The starting design is a nanobody against a DUF4387 domain-containing protein from Actinomycetota, and it sits with CDR2 and CDR3 against the target's helices and adjoining loops. All structures here are models, and every effect on binding is computed, with no experiment behind it. Residues are numbered sequentially along each chain, not by an antibody scheme.

Target: METLRDLAKTLRSKNCDPFNTTFDVFFDDPHTYRRVKESGAINAADIAAMYGIQPDQVLGIYFLDGAMAFKVTIVKDIPSSDPDCKDVFGAHQHLQLSNVPIPERSCQ

Starting nanobody: QVQLQESGGGLVQAGGSLRLSCAASGSSISNYIATWYRQAPGKQREWVATMYVGGRTYYASSVEGRFTLSRDNAKNTVYLQMNSLKPEDTAVYYCNLFGRGGDYWGQGTQVTVSS

Modelled complex:
Amino acid sequence: METLRDLAKTLRSKNCDPFNTTFDVFFDDPHTYRRVKESGAINAADIAAMYGIQPDQVLGIYFLDGAMAFKVTIVKDIPSSDPDCKDVFGAHQHLQLSNVPIPERSCQ
Amino acid sequence: QVQLQESGGGLVQAGGSLRLSCAASGSSISNYIATWYRQAPGKQREWVATMYVGGRTYYASSVEGRFTLSRDNAKNTVYLQMNSLKPEDTAVYYCNLFGRGGDYWGQGTQVTVSS
């Protein structure tokens, strides 16, 4: 099954503050964007599970149809200022999200 | 950290049924996206079915209507019920859990469907 990495044009992460990370995912094909949006694979329960947080710690999921993009903001499990943080800028935190499997669009 | 053990494979005649089990230890299956893959000799690994954390399930077109993916949280086990089996279903079946820590794989279980 294809993953978000296989389908997206660009995946980025950045720290919004010491406690939050935002993932930005961009597509260059409207059919691929709609497949991802309509799949239901991008949701609070699955994102929380892959990051080891609670669903209410997924602070927002926003699909921006005009930009063919979506944004996800989560509470970090290790603040960027923590000495144990392996990625101070949060640039690699999207690796888990990028590996999420995306089903093909199902017909009614 | 997470260890998986598949079981329930075997030899079955065409039209028969098998239930594969994927028993997990080290973490609760309720926190993972569960996927079955299969691989026949000399072929690429093929996606079979996926269950998301909330319970939504998806099937490859070759198995839809014949296979059912389910889980039992109390037994920490994922199941693949395979009905109306065909010789083309002959393969080693692999369980995968995806979540925190990445992908975890079992060793595989052989399914052989005779005509």

In CDR2, Tyr52 lies against the target's Ala41, Asp46, Pro101 and Pro103, with Val53, Arg56 and Tyr58 alongside. In CDR3, Phe98 meets a mostly nonpolar patch around the target's Met50 and Pro101, and Gly99 and Arg100 add polar contacts. CDR1 contributes Ile33, and framework Trp47 touches the target's Met1. Each design below is compared with its parent, the best design up to that point.

Arg100Ala/Gly101Arg, in CDR3, gives a predicted gain. Arg100 rests against the target's Gly52 and forms a salt bridge with Asp77. Alanine gives those up, but touches Tyr51 and hydrogen bonds through its backbone to Ala49 and Gln96. Binder position 101 only grazes Gln96 before and after, while Arg56 loses its salt bridge to the target's Asp46. Closer backbone pairing may outweigh the lost charge pairs, though neither mutation is tested alone. This becomes the parent.

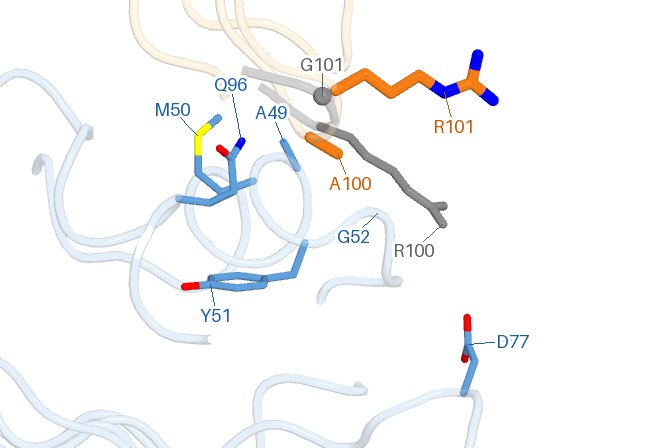
Arg100Ala/Gly101Arg, with old side chains in gray, new ones in orange, and target residues including Ala49, Tyr51, Asp77 and Gln96 in blue. Each close-up shows one of several predicted models, with close polar atoms joined by dashes; the text follows the consensus of the predictions, so the two can differ.

Gly54Ala, in CDR2, is predicted to stabilize the complex and is carried forward. Both residues make the same backbone hydrogen bond to the target's Asp46, so the contacts don't explain the gain. Alanine is less flexible than glycine and may help hold the loop in shape.

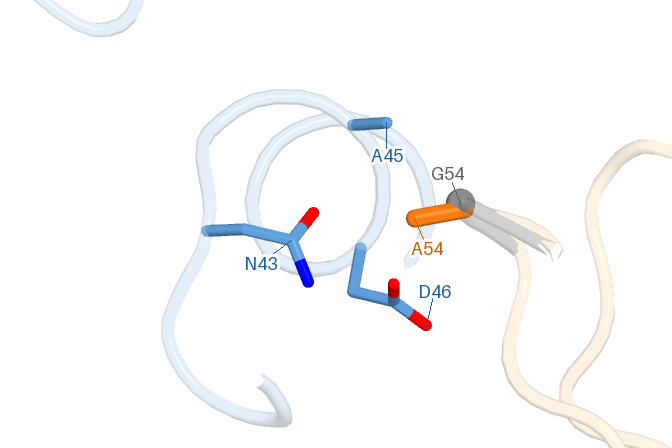
Gly54Ala beside the target's Asn43, Ala45 and Asp46.

Tyr52Arg/Phe98Leu brings a large predicted loss, with no reliable pose. In the parent, Tyr52 spreads across the target's Ala41, Asp46 and prolines and hydrogen bonds to the backbone of Pro101, while Phe98 covers Met50, Asn99 and Pro101. Flat rings suit proline and methionine surfaces, so removing both plausibly strips out much of the packing.

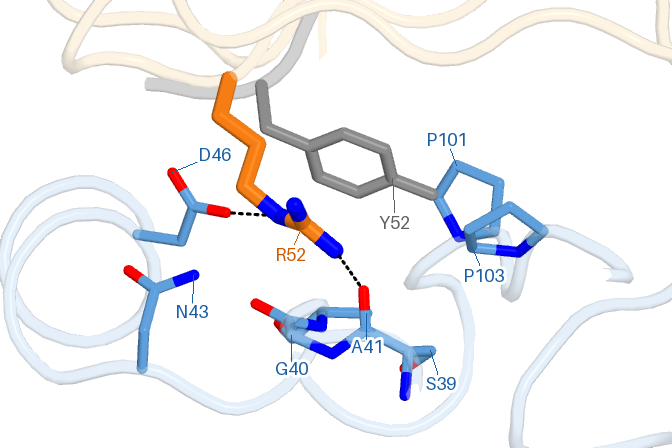
The Tyr52Arg mutation with the target's Ala41, Asp46, Pro101 and Pro103.

Val53Ile is predicted to destabilize the complex greatly, and the model cannot place the nanobody with confidence. Val53 sits against Ala45, Asp46 and Ala49 on a target helix, with its backbone bonded to Asp46. Isoleucine adds just one methylene group, which suggests there is very little spare room.

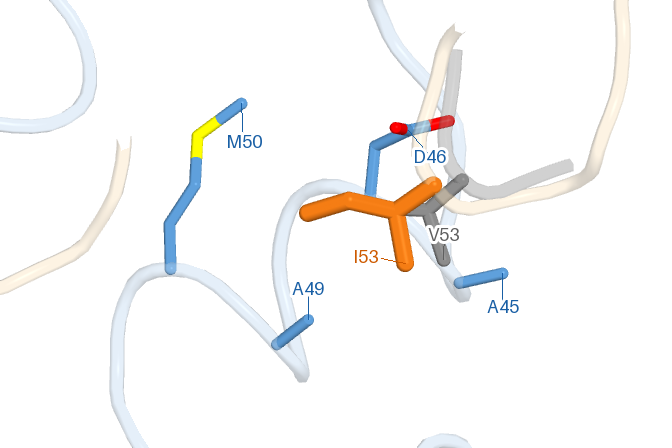
Val53Ile next to the target's Ala45, Asp46, Ala49 and Met50.

With Val53His, the predicted loss is also large and the pose uncertain. A bigger, polar ring replaces a compact hydrocarbon facing the target's alanines. As with isoleucine, the likely problem is that extra bulk pushes the CDR2 backbone away from the target's Asp46.

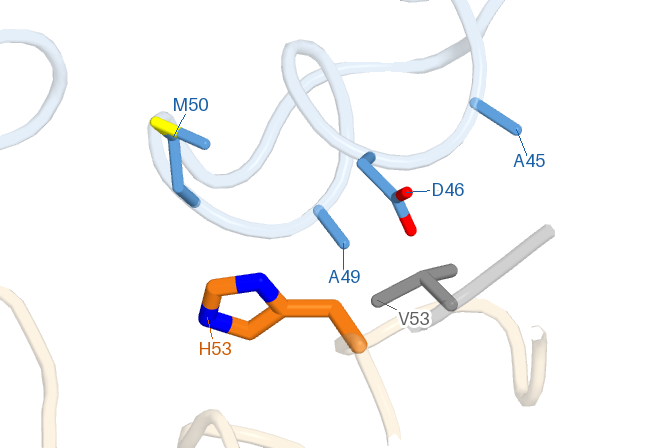
Val53His and the target's Ala45, Asp46, Ala49 and Met50.

Thr50His/Tyr52Ser, both in CDR2, produces a large predicted loss and no dependable pose. Thr50 only brushes the target's Met1, whereas Tyr52 has a broad footprint that serine is too short to cover. The missing ring is the natural suspect, but crowding by histidine could contribute.

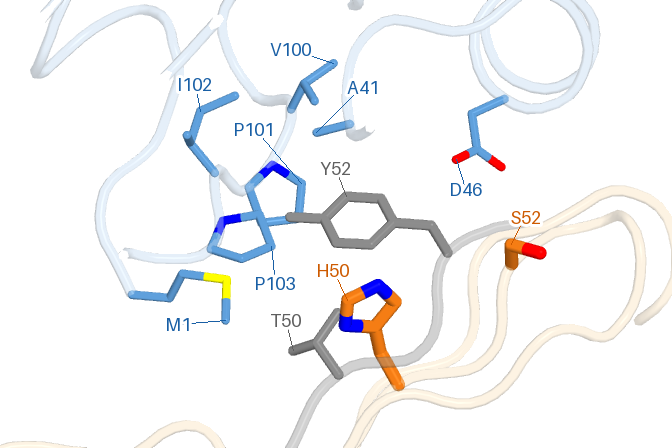
Thr50His/Tyr52Ser near the target's Met1, Ala41, Asp46, Pro101 and Pro103.

Gly99Val is predicted to destabilize the complex severely, leaving its geometry unresolved. The parent's glycine hydrogen bonds to the target's Gln96 through its backbone. A branched side chain may not fit here, or may prevent CDR3 from taking the shape that bond needs.

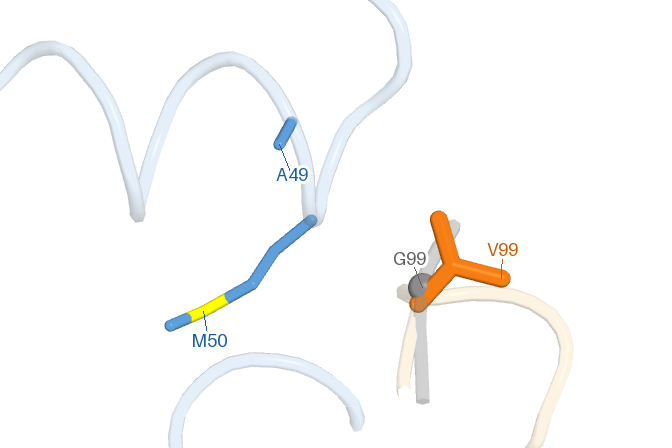
Gly99Val beside the target's Ala49 and Met50.

For Tyr58Glu the result is a large predicted loss, again without a trustworthy pose. Tyr58 hydrogen bonds to the backbone of the target's Ser39 and leans on Pro103 and Gln108. Glutamate has no ring to lay against the proline and, when charged, cannot donate a hydrogen bond, either of which could matter.

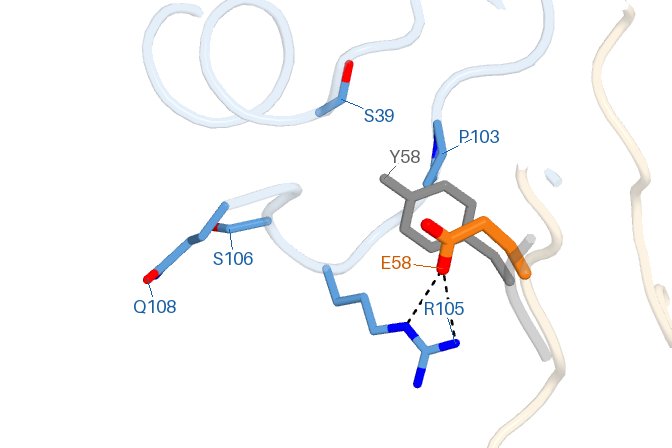
Tyr58Glu with the target's Ser39, Pro103, Arg105 and Gln108.

Tyr52Val/Ala54Ile leads to a large predicted loss, and no convincing complex emerges. Valine is hydrophobic but lacks tyrosine's reach and hydroxyl, while isoleucine adds bulk where the binder's backbone meets the target's Asp46. Either could be responsible.

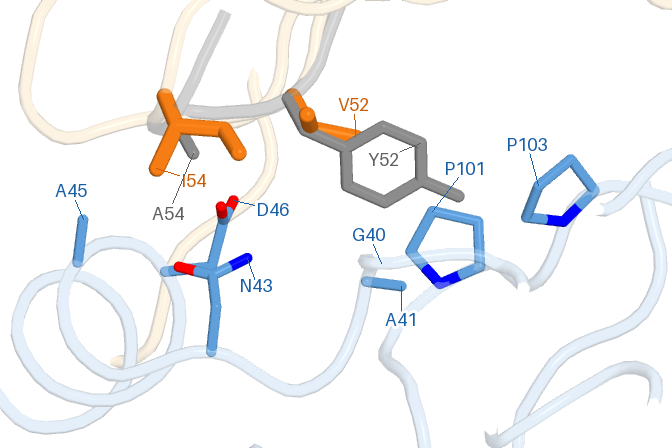
Tyr52Val/Ala54Ile laid onto the parent's pose, near the target's Ala41, Asp46, Pro101 and Pro103.

Tyr58His is predicted to stabilize the complex substantially and becomes the new parent. Histidine keeps the hydrogen bond to the backbone of the target's Ser39 and the contact with Pro103, and now also nestles against Ser39 instead of reaching Gln108. The smaller ring, still able to donate a hydrogen bond, may let this side of the nanobody settle better.

Its neighbors shift too. Framework Tyr37 and Trp47 gain contacts with the target's Met1 and Pro103, respectively, and Ile33 leaves Met50. Tyr52 trades its packing against the prolines for Gly40, while keeping its bond to the Pro101 backbone.

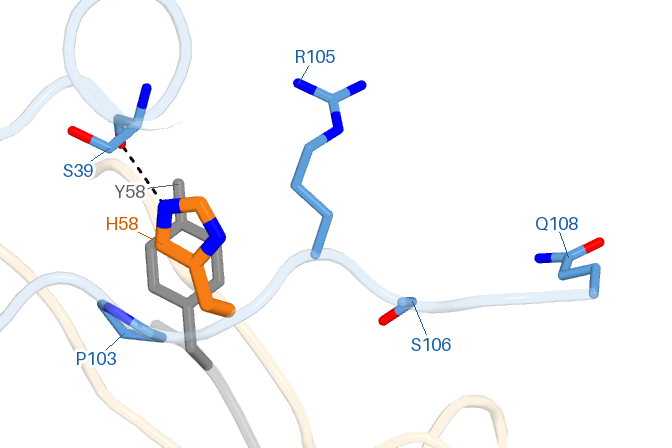
Tyr58His among the target's Ser39, Pro103, Ser106 and Gln108.

Gly99Asp/Ala100Asn comes out as a large predicted loss. Both parent residues bond through their backbones to the target's Gln96, and neither replacement does. Asp99 only skims Ala49 and Met50, while Asn100 keeps the Ala49 backbone bond and touches Met50 and Tyr51. Framework Glu64 also loses a hydrogen bond to the target's Ser106. This fits the idea that position 99 has little room, although the mutations can't be separated.

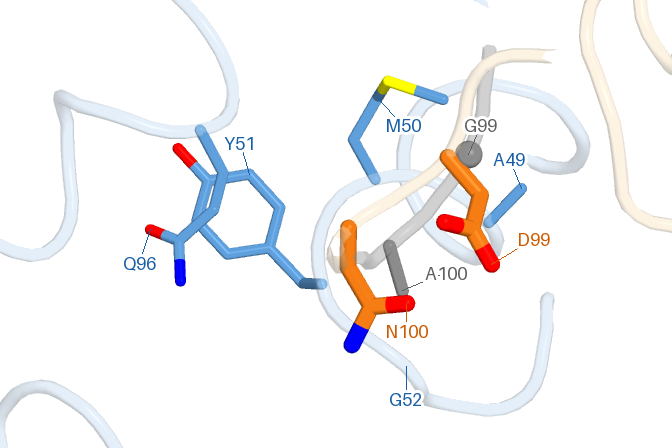
Gly99Asp/Ala100Asn with the target's Ala49, Met50, Tyr51 and Gln96.

Arg56Tyr/His58Gln is predicted to destabilize the complex markedly. Arg56 hydrogen bonds to the backbone of the target's Glu38, whereas tyrosine merely rests on Gly40. Gln58 preserves the Ser39 hydrogen bond and the Pro103 contact but loses the packing against Ser39. Further away, Phe98 leaves the target's Pro101 and Glu64 leaves Ser106. Keeping the hydrogen bond at position 58 is apparently not enough to carry this pair.

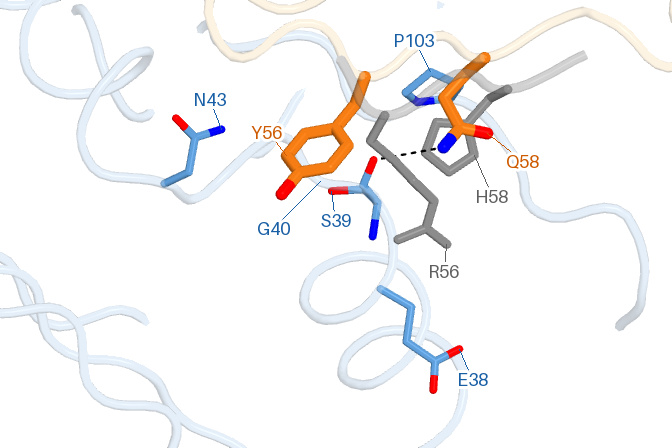
Arg56Tyr/His58Gln near the target's Glu38, Ser39, Gly40 and Pro103.

Phe98Leu on its own gives a large predicted loss. Phenylalanine spans the target's Met50, Asn99 and Pro101, but leucine reaches only Asn99. Tyr52 returns to the prolines, and the framework contacts gained with His58 disappear. Hydrophobicity alone seems insufficient, probably because it takes the ring's breadth to bridge this patch.

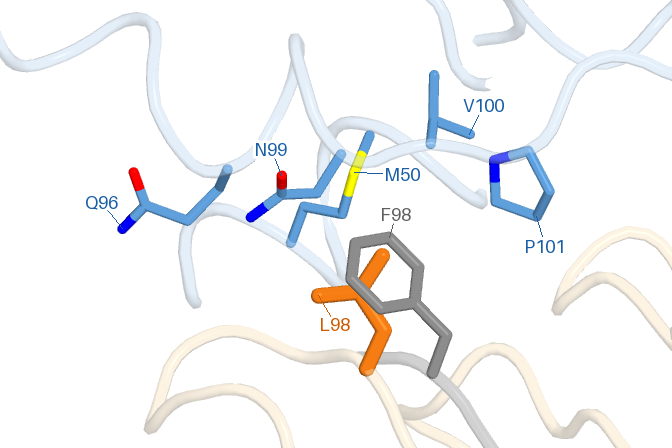
Phe98Leu facing the target's Met50, Asn99 and Pro101.

A large predicted loss follows from Ile33Leu, in CDR1. Both isomers touch the target's Pro101, so the direct contact explains little. However, Tyr37 loses the target's Met1 and Gly99 loses its bond to Gln96, hinting that isoleucine's branching helps position the surrounding residues.

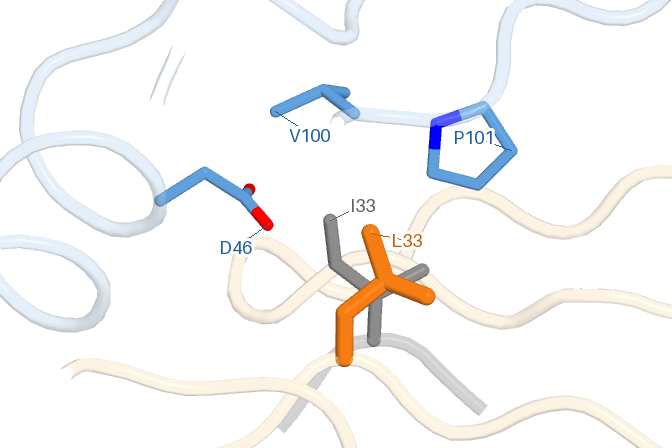
Ile33Leu with the target's Asp46, Val100 and Pro101.

Arg56Gln leaves predicted binding essentially unchanged, so the parent stays. Glutamine keeps the hydrogen bond to the backbone of the target's Glu38, adds one to the Ser39 backbone and touches Gly40. A neutral donor appears to serve as well as a charged one, and the extra contacts bring no clear benefit.

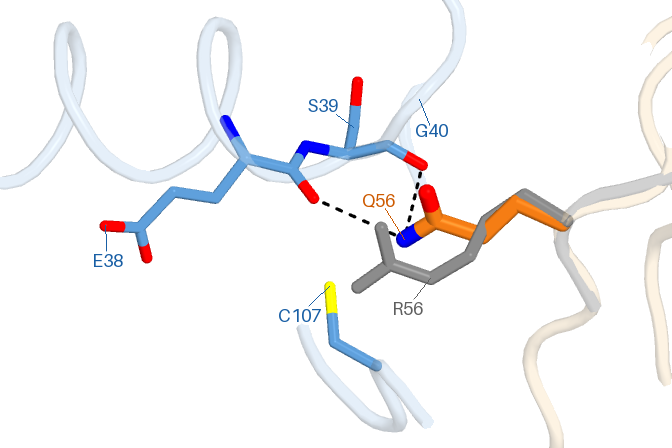
Arg56Gln beside the target's Glu38, Ser39 and Gly40.

Tyr59Met is also predicted to be about neutral and is not kept. Tyr59 has only a glancing contact with the target's Ser106, and methionine has no persistent contact, so this CDR2 side chain probably contributes little.

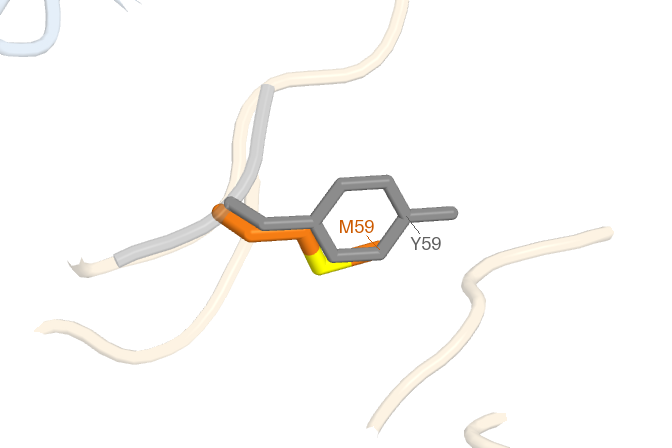
Tyr59Met, with no target residue close enough to be drawn.

The best design overall combines Gly54Ala/Tyr58His/Arg100Ala/Gly101Arg. It has a confidently modeled interface and a large predicted gain over the start.

Final nanobody: QVQLQESGGGLVQAGGSLRLSCAASGSSISNYIATWYRQAPGKQREWVATMYVAGRTHYASSVEGRFTLSRDNAKNTVYLQMNSLKPEDTAVYYCNLFGARGDYWGQGTQVTVSS

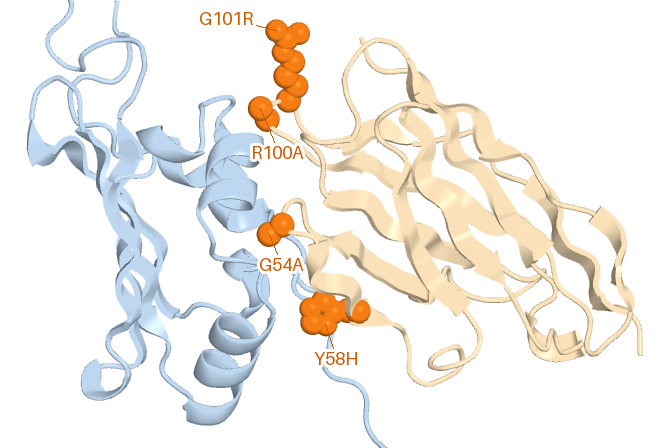
The final complex, with the target in pale blue, the nanobody in pale orange and side chains that differ from the start as orange spheres.

For this target, the predictions favor small binder residues where the backbone makes the hydrogen bonds: Val53 and Ala54 at the target's Asp46, and Gly99 and Ala100 at its Gln96 and Ala49. Around them, they favor shaped packing from Phe98 across the target's Met50 and Pro101, Ile33 on Pro101, and His58 between Ser39 and Pro103. Tyr52 also looks worth keeping, although it is only ever changed alongside another residue.

There is more freedom at binder position 56, where arginine and glutamine both serve as donors, and at 59, which accepts methionine. The starting salt bridges appear dispensable. The predictions argue against extra bulk at 53 or 99, glutamate at 58, and seemingly conservative swaps to leucine at 33 or 98.